# A minibinder for a glyoxalase-family protein

The target is a glyoxalase/bleomycin resistance protein/dioxygenase from the Terrabacteria group.

Target sequence: MAEFTSYEPGTPSWVDVASSDLASSKAFYGALFGWEAQDLPDPAAGGYGFFLLRGKLVAGYGPTMAPGQPSAWATYIQVDDADKTAEAVRGAGGSVLAPPMDIPGDAGRMAVCTDREGAFFSVFQPNQHKGAQLANEPGAFCWNELDSRDLDAAKAFYPAVFGWTVEGGADGGWEYYEWKRGGTATIGGLMPMPPGAPAAVPPHWVTYFAVADTDAAIAQANGLGATTLAGPMDSPAGRFAVLAGPQGEVFAVIKL

Starting binder sequence: SEKEEQMDEFVEAFEEVLDENDLTFEEFLAAFGEALEEFAEFGFTPYDQNVLFWILVAKHAKRQ

Modelled complex:
Amino acid sequence: MAEFTSYEPGTPSWVDVASSDLASSKAFYGALFGWEAQDLPDPAAGGYGFFLLRGKLVAGYGPTMAPGQPSAWATYIQVDDADKTAEAVRGAGGSVLAPPMDIPGDAGRMAVCTDREGAFFSVFQPNQHKGAQLANEPGAFCWNELDSRDLDAAKAFYPAVFGWTVEGGADGGWEYYEWKRGGTATIGGLMPMPPGAPAAVPPHWVTYFAVADTDAAIAQANGLGATTLAGPMDSPAGRFAVLAGPQGEVFAVIKL
Amino acid sequence: SEKEEQMDEFVEAFEEVLDENDLTFEEFLAAFGEALEEFAEFGFTPYDQNVLFWILVAKHAKRQ
């Protein structure tokens, strides 16, 4: 199912990019994924806007908040109560970088958190903004993956906060785990940081966007100023690559 | 490598800032931007800067 009007709590429901050069980012993702950019009209939104595909919400964008803040994609996990979730994050050994706050336009309430390893993620309590309206199709996000250096820490933290369970293991040379909601619904991935990744790269969440043709997407992205960080390579889920956008923001593309 | 050594040097210098100050996240962002200017001669790419940011967010978070 590619169209969504709501999400269950504990599900990644939204992604957005903070960019140091919004005009460049709008042009890049518009060309790569066919997105239209639509700035929110309320000045209190501070330059935030929506990317649309076929008139449906696929992602958000906004300026970086401070000089020196790098451009990055953020994963938002939907929750029933952002304040209680922030408390649960602290109780599970994570950190709350930005305390729960109301988002302009009655969009909802959010907080910025880290897990025990410092991998950041956001939590989102929806109100008027219900999350992405398209997912799991070319041009929309289809997966969110934690690349971890301490799988035991991750497997303790996320269940304690979100009630997730984990399934998987090594299969065909891939050590890979899936986060489950309600014991059955797959909501994201967990894997050890690849052995080829530079030692300096810390644990982090990666947003995957579906594409019709991974090799073509790589060629187009690189022609527009992106950099290939890993791949293309084949996985059981499809052919994927990890890229840095023109402002350094990491994302992945995959053909399912 | 030289890049890895330069990144380690940046991280060590910034850890002193974190050890000496109890920064809010907003203050962390400002201090990080200032550190990038101080180390501009290392020529960190935007991707390098993102890696440094991820490392230092984790270290900042552990101090909270």

Nothing here has been assayed; all structures and effects on binding are computed predictions.

## Val51 to Glu and Ala58 to Leu

Each mutant is compared with its parent, the best design so far. The first replaces Val51 with Glu and Ala58 with Leu, both in the binder's third helix. The starting design has no dependable placement on the target, so neither old residue has contacts we can assign.

The modelled interface deteriorates, and the parent stays. The mutant is also poorly placed, and we cannot separate the effect of the new charge from that of the added bulk.

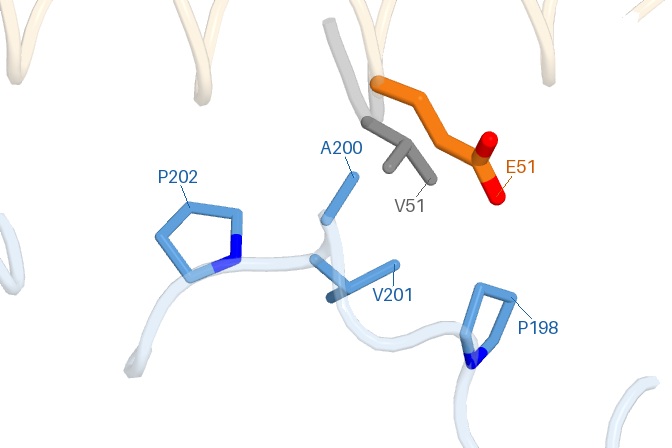
Val51 to Glu near target Pro198, Ala200, Val201 and Pro202, with the old side chain gray, the new one orange and target residues blue. Only one of the repeated predictions is pictured each time, with dashes for its possible hydrogen bonds; only those that persist from model to model count as bonds in the text.

## Tyr47 to Arg

Tyr47, early in the third helix and without an established partner, becomes Arg.

This mutant comes out behind in the prediction and is dropped. Its position on the target remains uncertain. A flexible, charged chain may be a poor substitute for an aromatic ring here, though no contacts are available to confirm that.

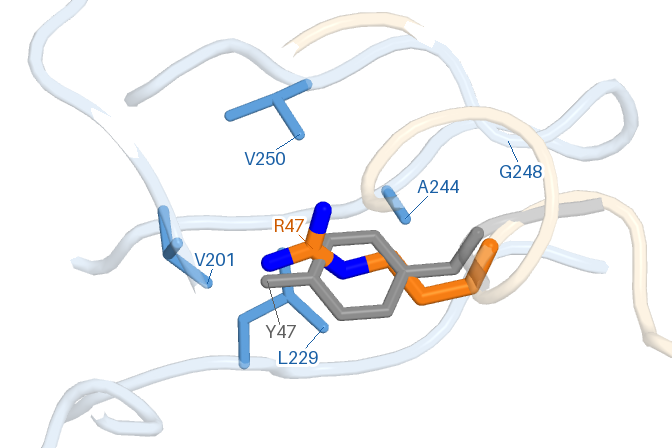
Tyr47 to Arg, with target Val201, Leu229, Ala244, Gly248 and Val250.

## Val51 to Ala

Binder Val51, whose contacts are still undefined, is shortened to Ala with no accompanying replacement.

Against the parent, the modelled interface deteriorates, so Val stays. Again no reliable pose emerges. Ala generally suits a helix better than Val does, so the loss more plausibly reflects the missing nonpolar surface than a disturbed helix.

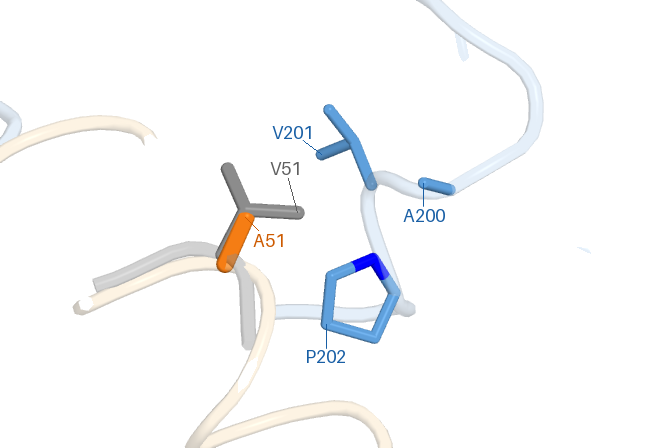
Val51 to Ala, with target Ala200, Val201 and Pro202.

## Tyr47 to Phe

Replacing binder Tyr47 with Phe removes only the hydroxyl from a ring that has no known contacts in the parent.

The prediction is essentially unchanged, and Tyr is retained. This mutant does give us contacts, however: Phe47 rests against target Leu229, Ala244 and Val250. That nonpolar patch suggests why Arg fares poorly, and why the ring seems to matter more than its hydroxyl.

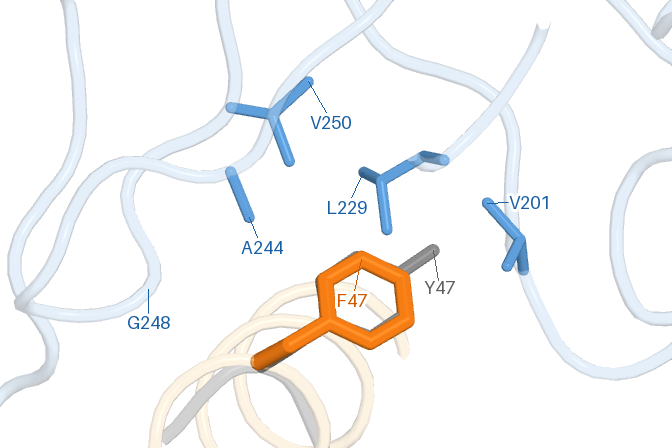
Tyr47 to Phe, with target Val201, Leu229, Ala244, Gly248 and Val250.

## Ala58 to Gly

Ala58, in the binder's third helix with no assignable target neighbour, loses its methyl group to become Gly.

Mutant and parent come out about level, and the parent continues. Gly usually loosens a helix, but any such cost does not register in a complex whose arrangement is this uncertain.

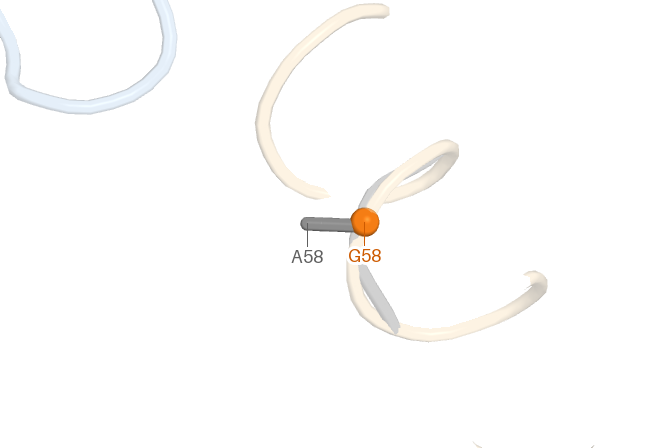
Ala58 to Gly, with the old binder laid onto the new pose and no target residue close enough to draw.

## Phe25 to Arg and Ile55 to Phe

Phe25 in the binder's second helix becomes Arg, while Ile55 in the third becomes Phe. Neither has defined contacts in the parent.

The modelled interface holds roughly steady, and the pair is not adopted. The binder still lacks a convincing placement. Both replacements could be neutral, or one could offset the other.

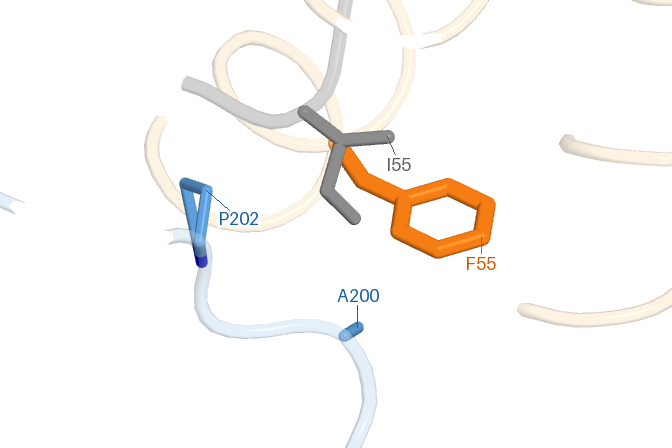
Ile55 to Phe, with target Ala200 and Pro202.

## Leu36 to Glu and Val51 to Lys

Two nonpolar binder residues, both without established partners, acquire charges: Leu36 in the second helix becomes Glu, and Val51 becomes Lys.

The pair falls behind in the prediction and is discarded, with the docking still unresolved. Every mutant lacking Val51 has now lost ground, consistent with a preference for a nonpolar side chain larger than Ala. Only the Ala mutant isolates that position, though, and Glu36 may contribute here.

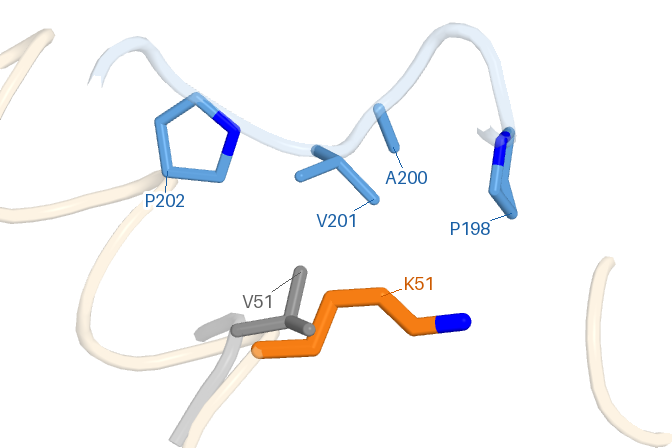
Val51 to Lys, with target Pro198, Ala200, Val201 and Pro202.

## Asn50 to Lys and Ile55 to Thr

In the binder's third helix, Asn50 becomes Lys and Ile55 becomes Thr. The parent offers no trustworthy contacts for either.

Here the modelled interface deteriorates, leaving the parent in place. No clear pose appears. The positive charge at 50 or the reduced hydrophobic surface at 55 could be responsible, and this mutant cannot tell them apart.

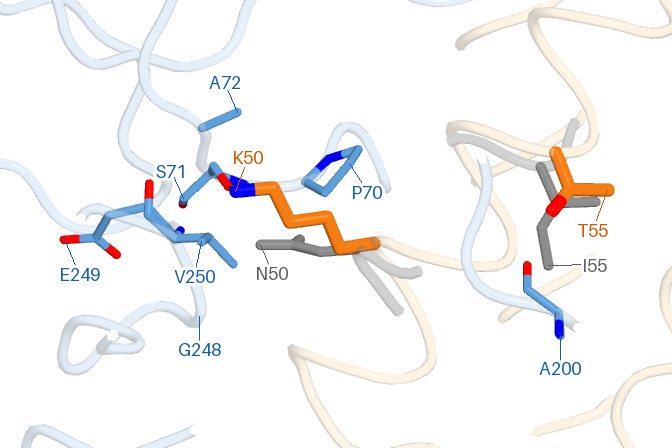
Asn50 to Lys and Ile55 to Thr, with target Pro70, Ser71, Ala72, Ala200, Gly248, Glu249 and Val250.

## Leu29 to Thr and Tyr47 to Asn

Leu29 in the binder's second helix becomes Thr, and Tyr47 becomes Asn. Neither old side chain can be matched to a target residue in the parent.

The parent comes out ahead in the prediction and is kept. The mutant has no settled pose. Its decline fits the idea that position 47 needs its ring, although Thr29 may share the responsibility.

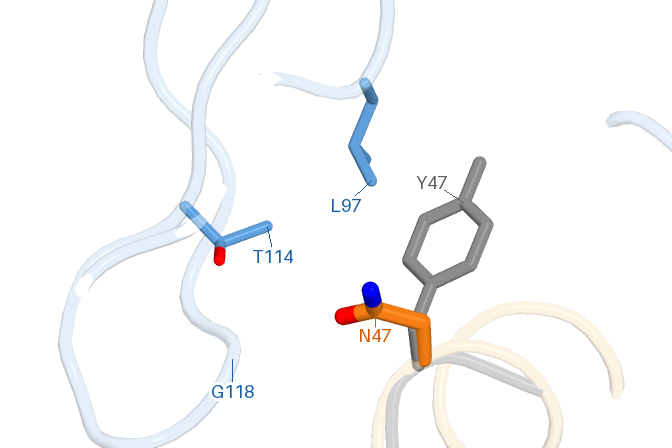
Tyr47 to Asn, with the old binder laid onto the new pose and target Leu97, Thr114 and Gly118 drawn.

## Asn50 to Gln

Binder Asn50, with no defined contact, becomes Gln, which carries the same neutral amide one methylene farther out.

The modelled interface improves greatly, and this mutant becomes the parent. The binder now has a credible pose, with Gln50 lying against Pro70 in a target loop. The extra reach may allow that contact, and Gln also favors a helix more than Asn does. One contact hardly explains so large a gain, so better support for the third helix may be part of it.

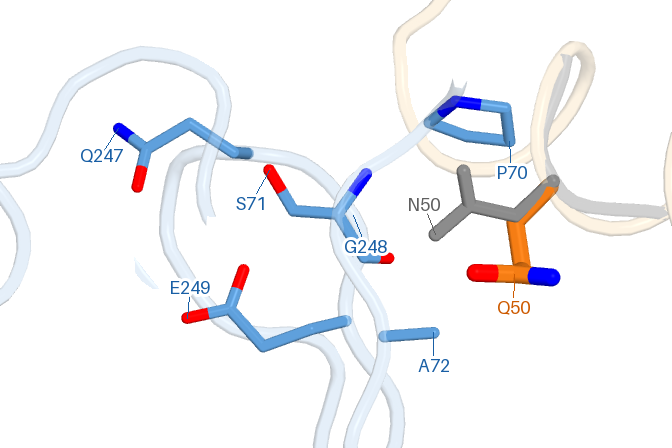
Asn50 to Gln, with target Pro70, Ser71, Ala72, Gln247, Gly248 and Glu249.

## Asp8 to Glu

Asp8 sits in the binder's first helix and makes no persistent contact with the target. Glu lengthens it while keeping its charge.

There is no appreciable difference in the prediction, so Asp8 remains. Glu8 has no lasting target partner either, which probably explains why the extra methylene counts for so little.

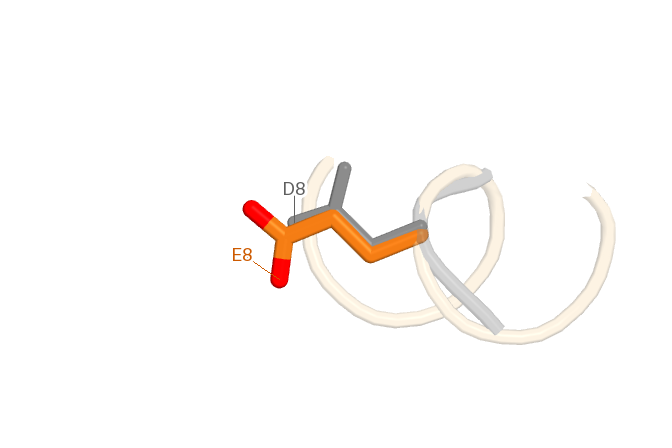
Asp8 to Glu, with no target residue near enough to draw.

## Ala30 to Val and His60 to Tyr

Ala30, in the binder's second helix, becomes Val, and His60, near the end of the third, becomes Tyr. In the parent, Ala30 only grazes target Ala66, and His60 just brushes target Leu97.

Together they come out ahead in the prediction, and both are carried forward. Tyr60 now packs against Leu97, while Val30 still makes only glancing contact with Ala66. The larger ring plausibly covers the leucine better, but neither replacement is tested alone.

Elsewhere, binder Leu36 loses its contact with target Gly68, and Gln50 leaves Pro70. The design can evidently do well without the Gln50 contact being maintained.

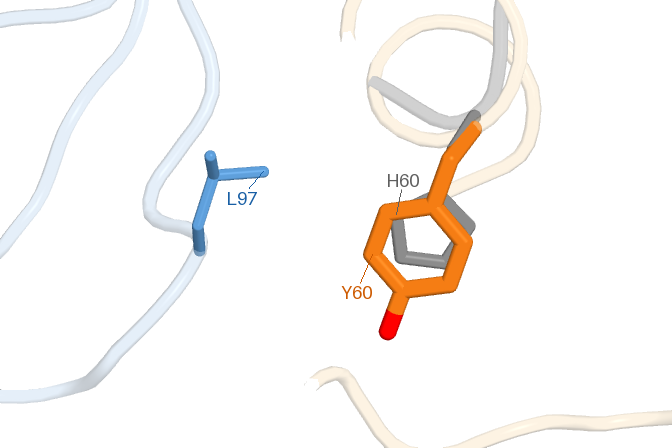
His60 to Tyr, with target Leu97.

## Ala61 to Leu

Ala61, near the binder's C terminus, becomes Leu. The alanine sits against target Thr114, and its backbone hydrogen-bonds to target Ser95.

The modelled interface deteriorates sharply, and Ala61 stays. Leu61 still contacts Thr114, but the hydrogen bond is gone. Binder Phe53, Ala58 and Tyr60 also lose their packing on target Gln69, Gly118 and Leu97, respectively. New contacts from binder Leu29 to Ala66, Gln50 to Pro70 and Val57 to Phe120 do not compensate.

The likely cause is bulk. A leucine where the helix closely approaches the target's strands could push the backbone away and shift the contacts along its length.

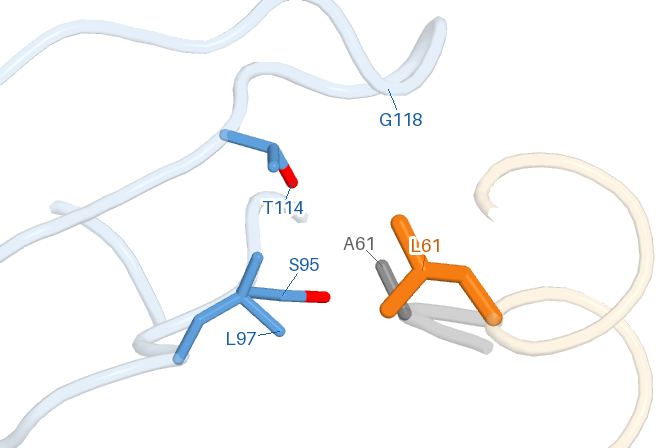
Ala61 to Leu, with target Ser95, Leu97, Thr114 and Gly118.

## Trp54 to Ser and Val57 to Trp

Trp54 becomes Ser and Val57 becomes Trp, moving the indole about one turn along the binder's third helix. Trp54 nestles among target Phe120, Val201, Pro202, His204 and Val250. Val57 lightly touches target Leu97, Thr114, Gly118 and Phe120.

This mutant comes out far behind in the prediction and is set aside. The binder no longer has a reliable placement. Ser probably leaves a largely hydrophobic pocket empty, while Trp may crowd a space that Val already borders on several sides. Either could account for the loss.

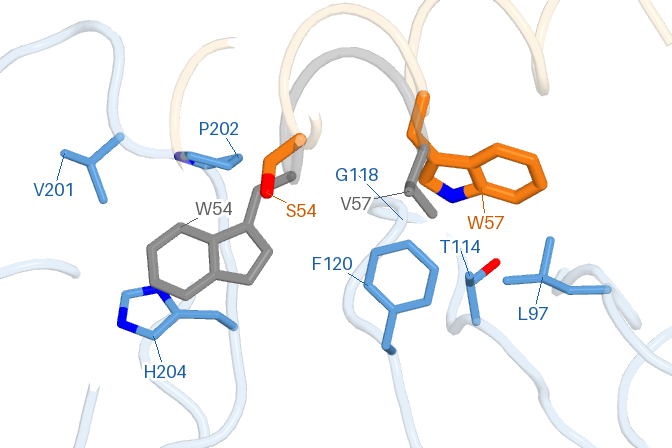
Trp54 to Ser and Val57 to Trp, with target Leu97, Thr114, Gly118, Phe120, Val201, Pro202 and His204.

## Leu29 to Ala

Binder Leu29 packs against Met65 and Gln69 in a target loop. The replacement trims it to Ala.

With this change the modelled interface improves, and the mutant becomes the parent. Ala29 skims target Met65, Ala66, Pro67 and Gln69, and neighbouring Val30 now packs properly on Ala66. The smaller side chain may let the second helix settle closer to the loop. Thr is also smaller than Leu, but its earlier mutant had a different parent and lacked Tyr47, so it does not test this idea.

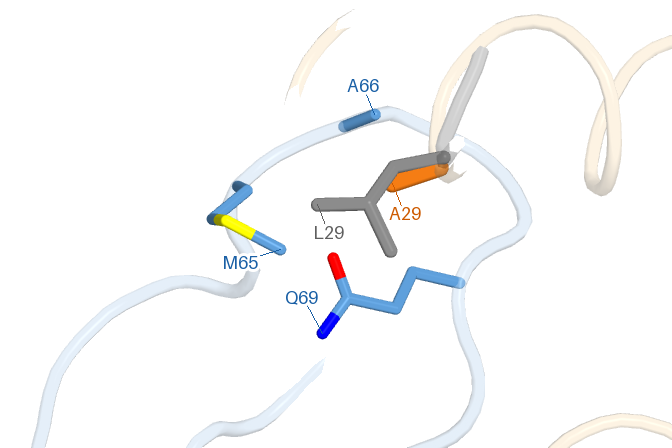
Leu29 to Ala, with target Met65, Ala66 and Gln69.

## The final design

The best design carries Leu29 to Ala, Ala30 to Val, Asn50 to Gln and His60 to Tyr. It comes out far ahead of the start in the prediction, with a confidently modelled interface.

Final binder sequence: SEKEEQMDEFVEAFEEVLDENDLTFEEFAVAFGEALEEFAEFGFTPYDQQVLFWILVAKYAKRQ

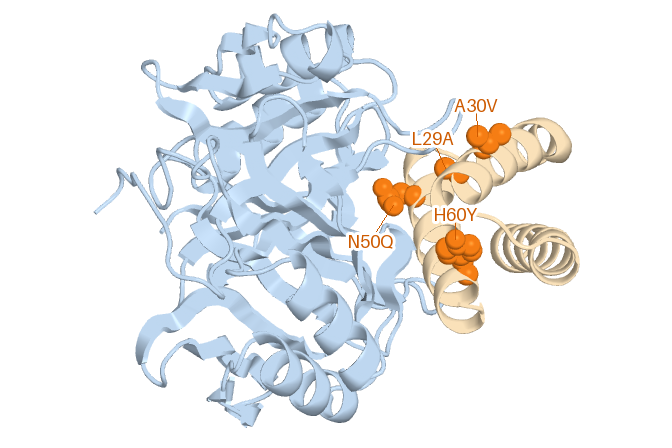
The whole final complex, with the target pale blue, the binder pale orange and side chains that differ from the start as orange spheres.

## What this target wants from a binder

The predictions favor a largely nonpolar face on the binder's third helix. Trp54 makes the broadest contact, with target Phe120, Val201, Pro202, His204 and Val250. Position 47 suits an aromatic ring, Tyr or Phe, against Leu229, Ala244 and Val250. Binder Val51 and Ile55 supply branched hydrophobic surface to the target loop from Ala200 to Pro202, while Pro46 meets target Gln247. At binder position 50, Gln is strongly preferred to Asn, though the reason remains uncertain.

Toward the helix end, small residues fit the close approach. Binder Ala58 lies on target Gly118, and Ala61 on Thr114 with its backbone bonded to Ser95. Beside them, binder Tyr60 covers target Leu97.

The target loop from Met65 to Pro70 takes nonpolar contacts from binder Phe25, Val30, Phe32 and Phe53, with a small Ala favored over Leu at 29.

The predictions argue against Arg at binder position 47, shrinking Val51, added bulk at 61 and moving the tryptophan from 54 to 57. Charges at 50 or 51 and small polar residues at 47 or 55 also look unfavorable, but that evidence comes only from paired replacements.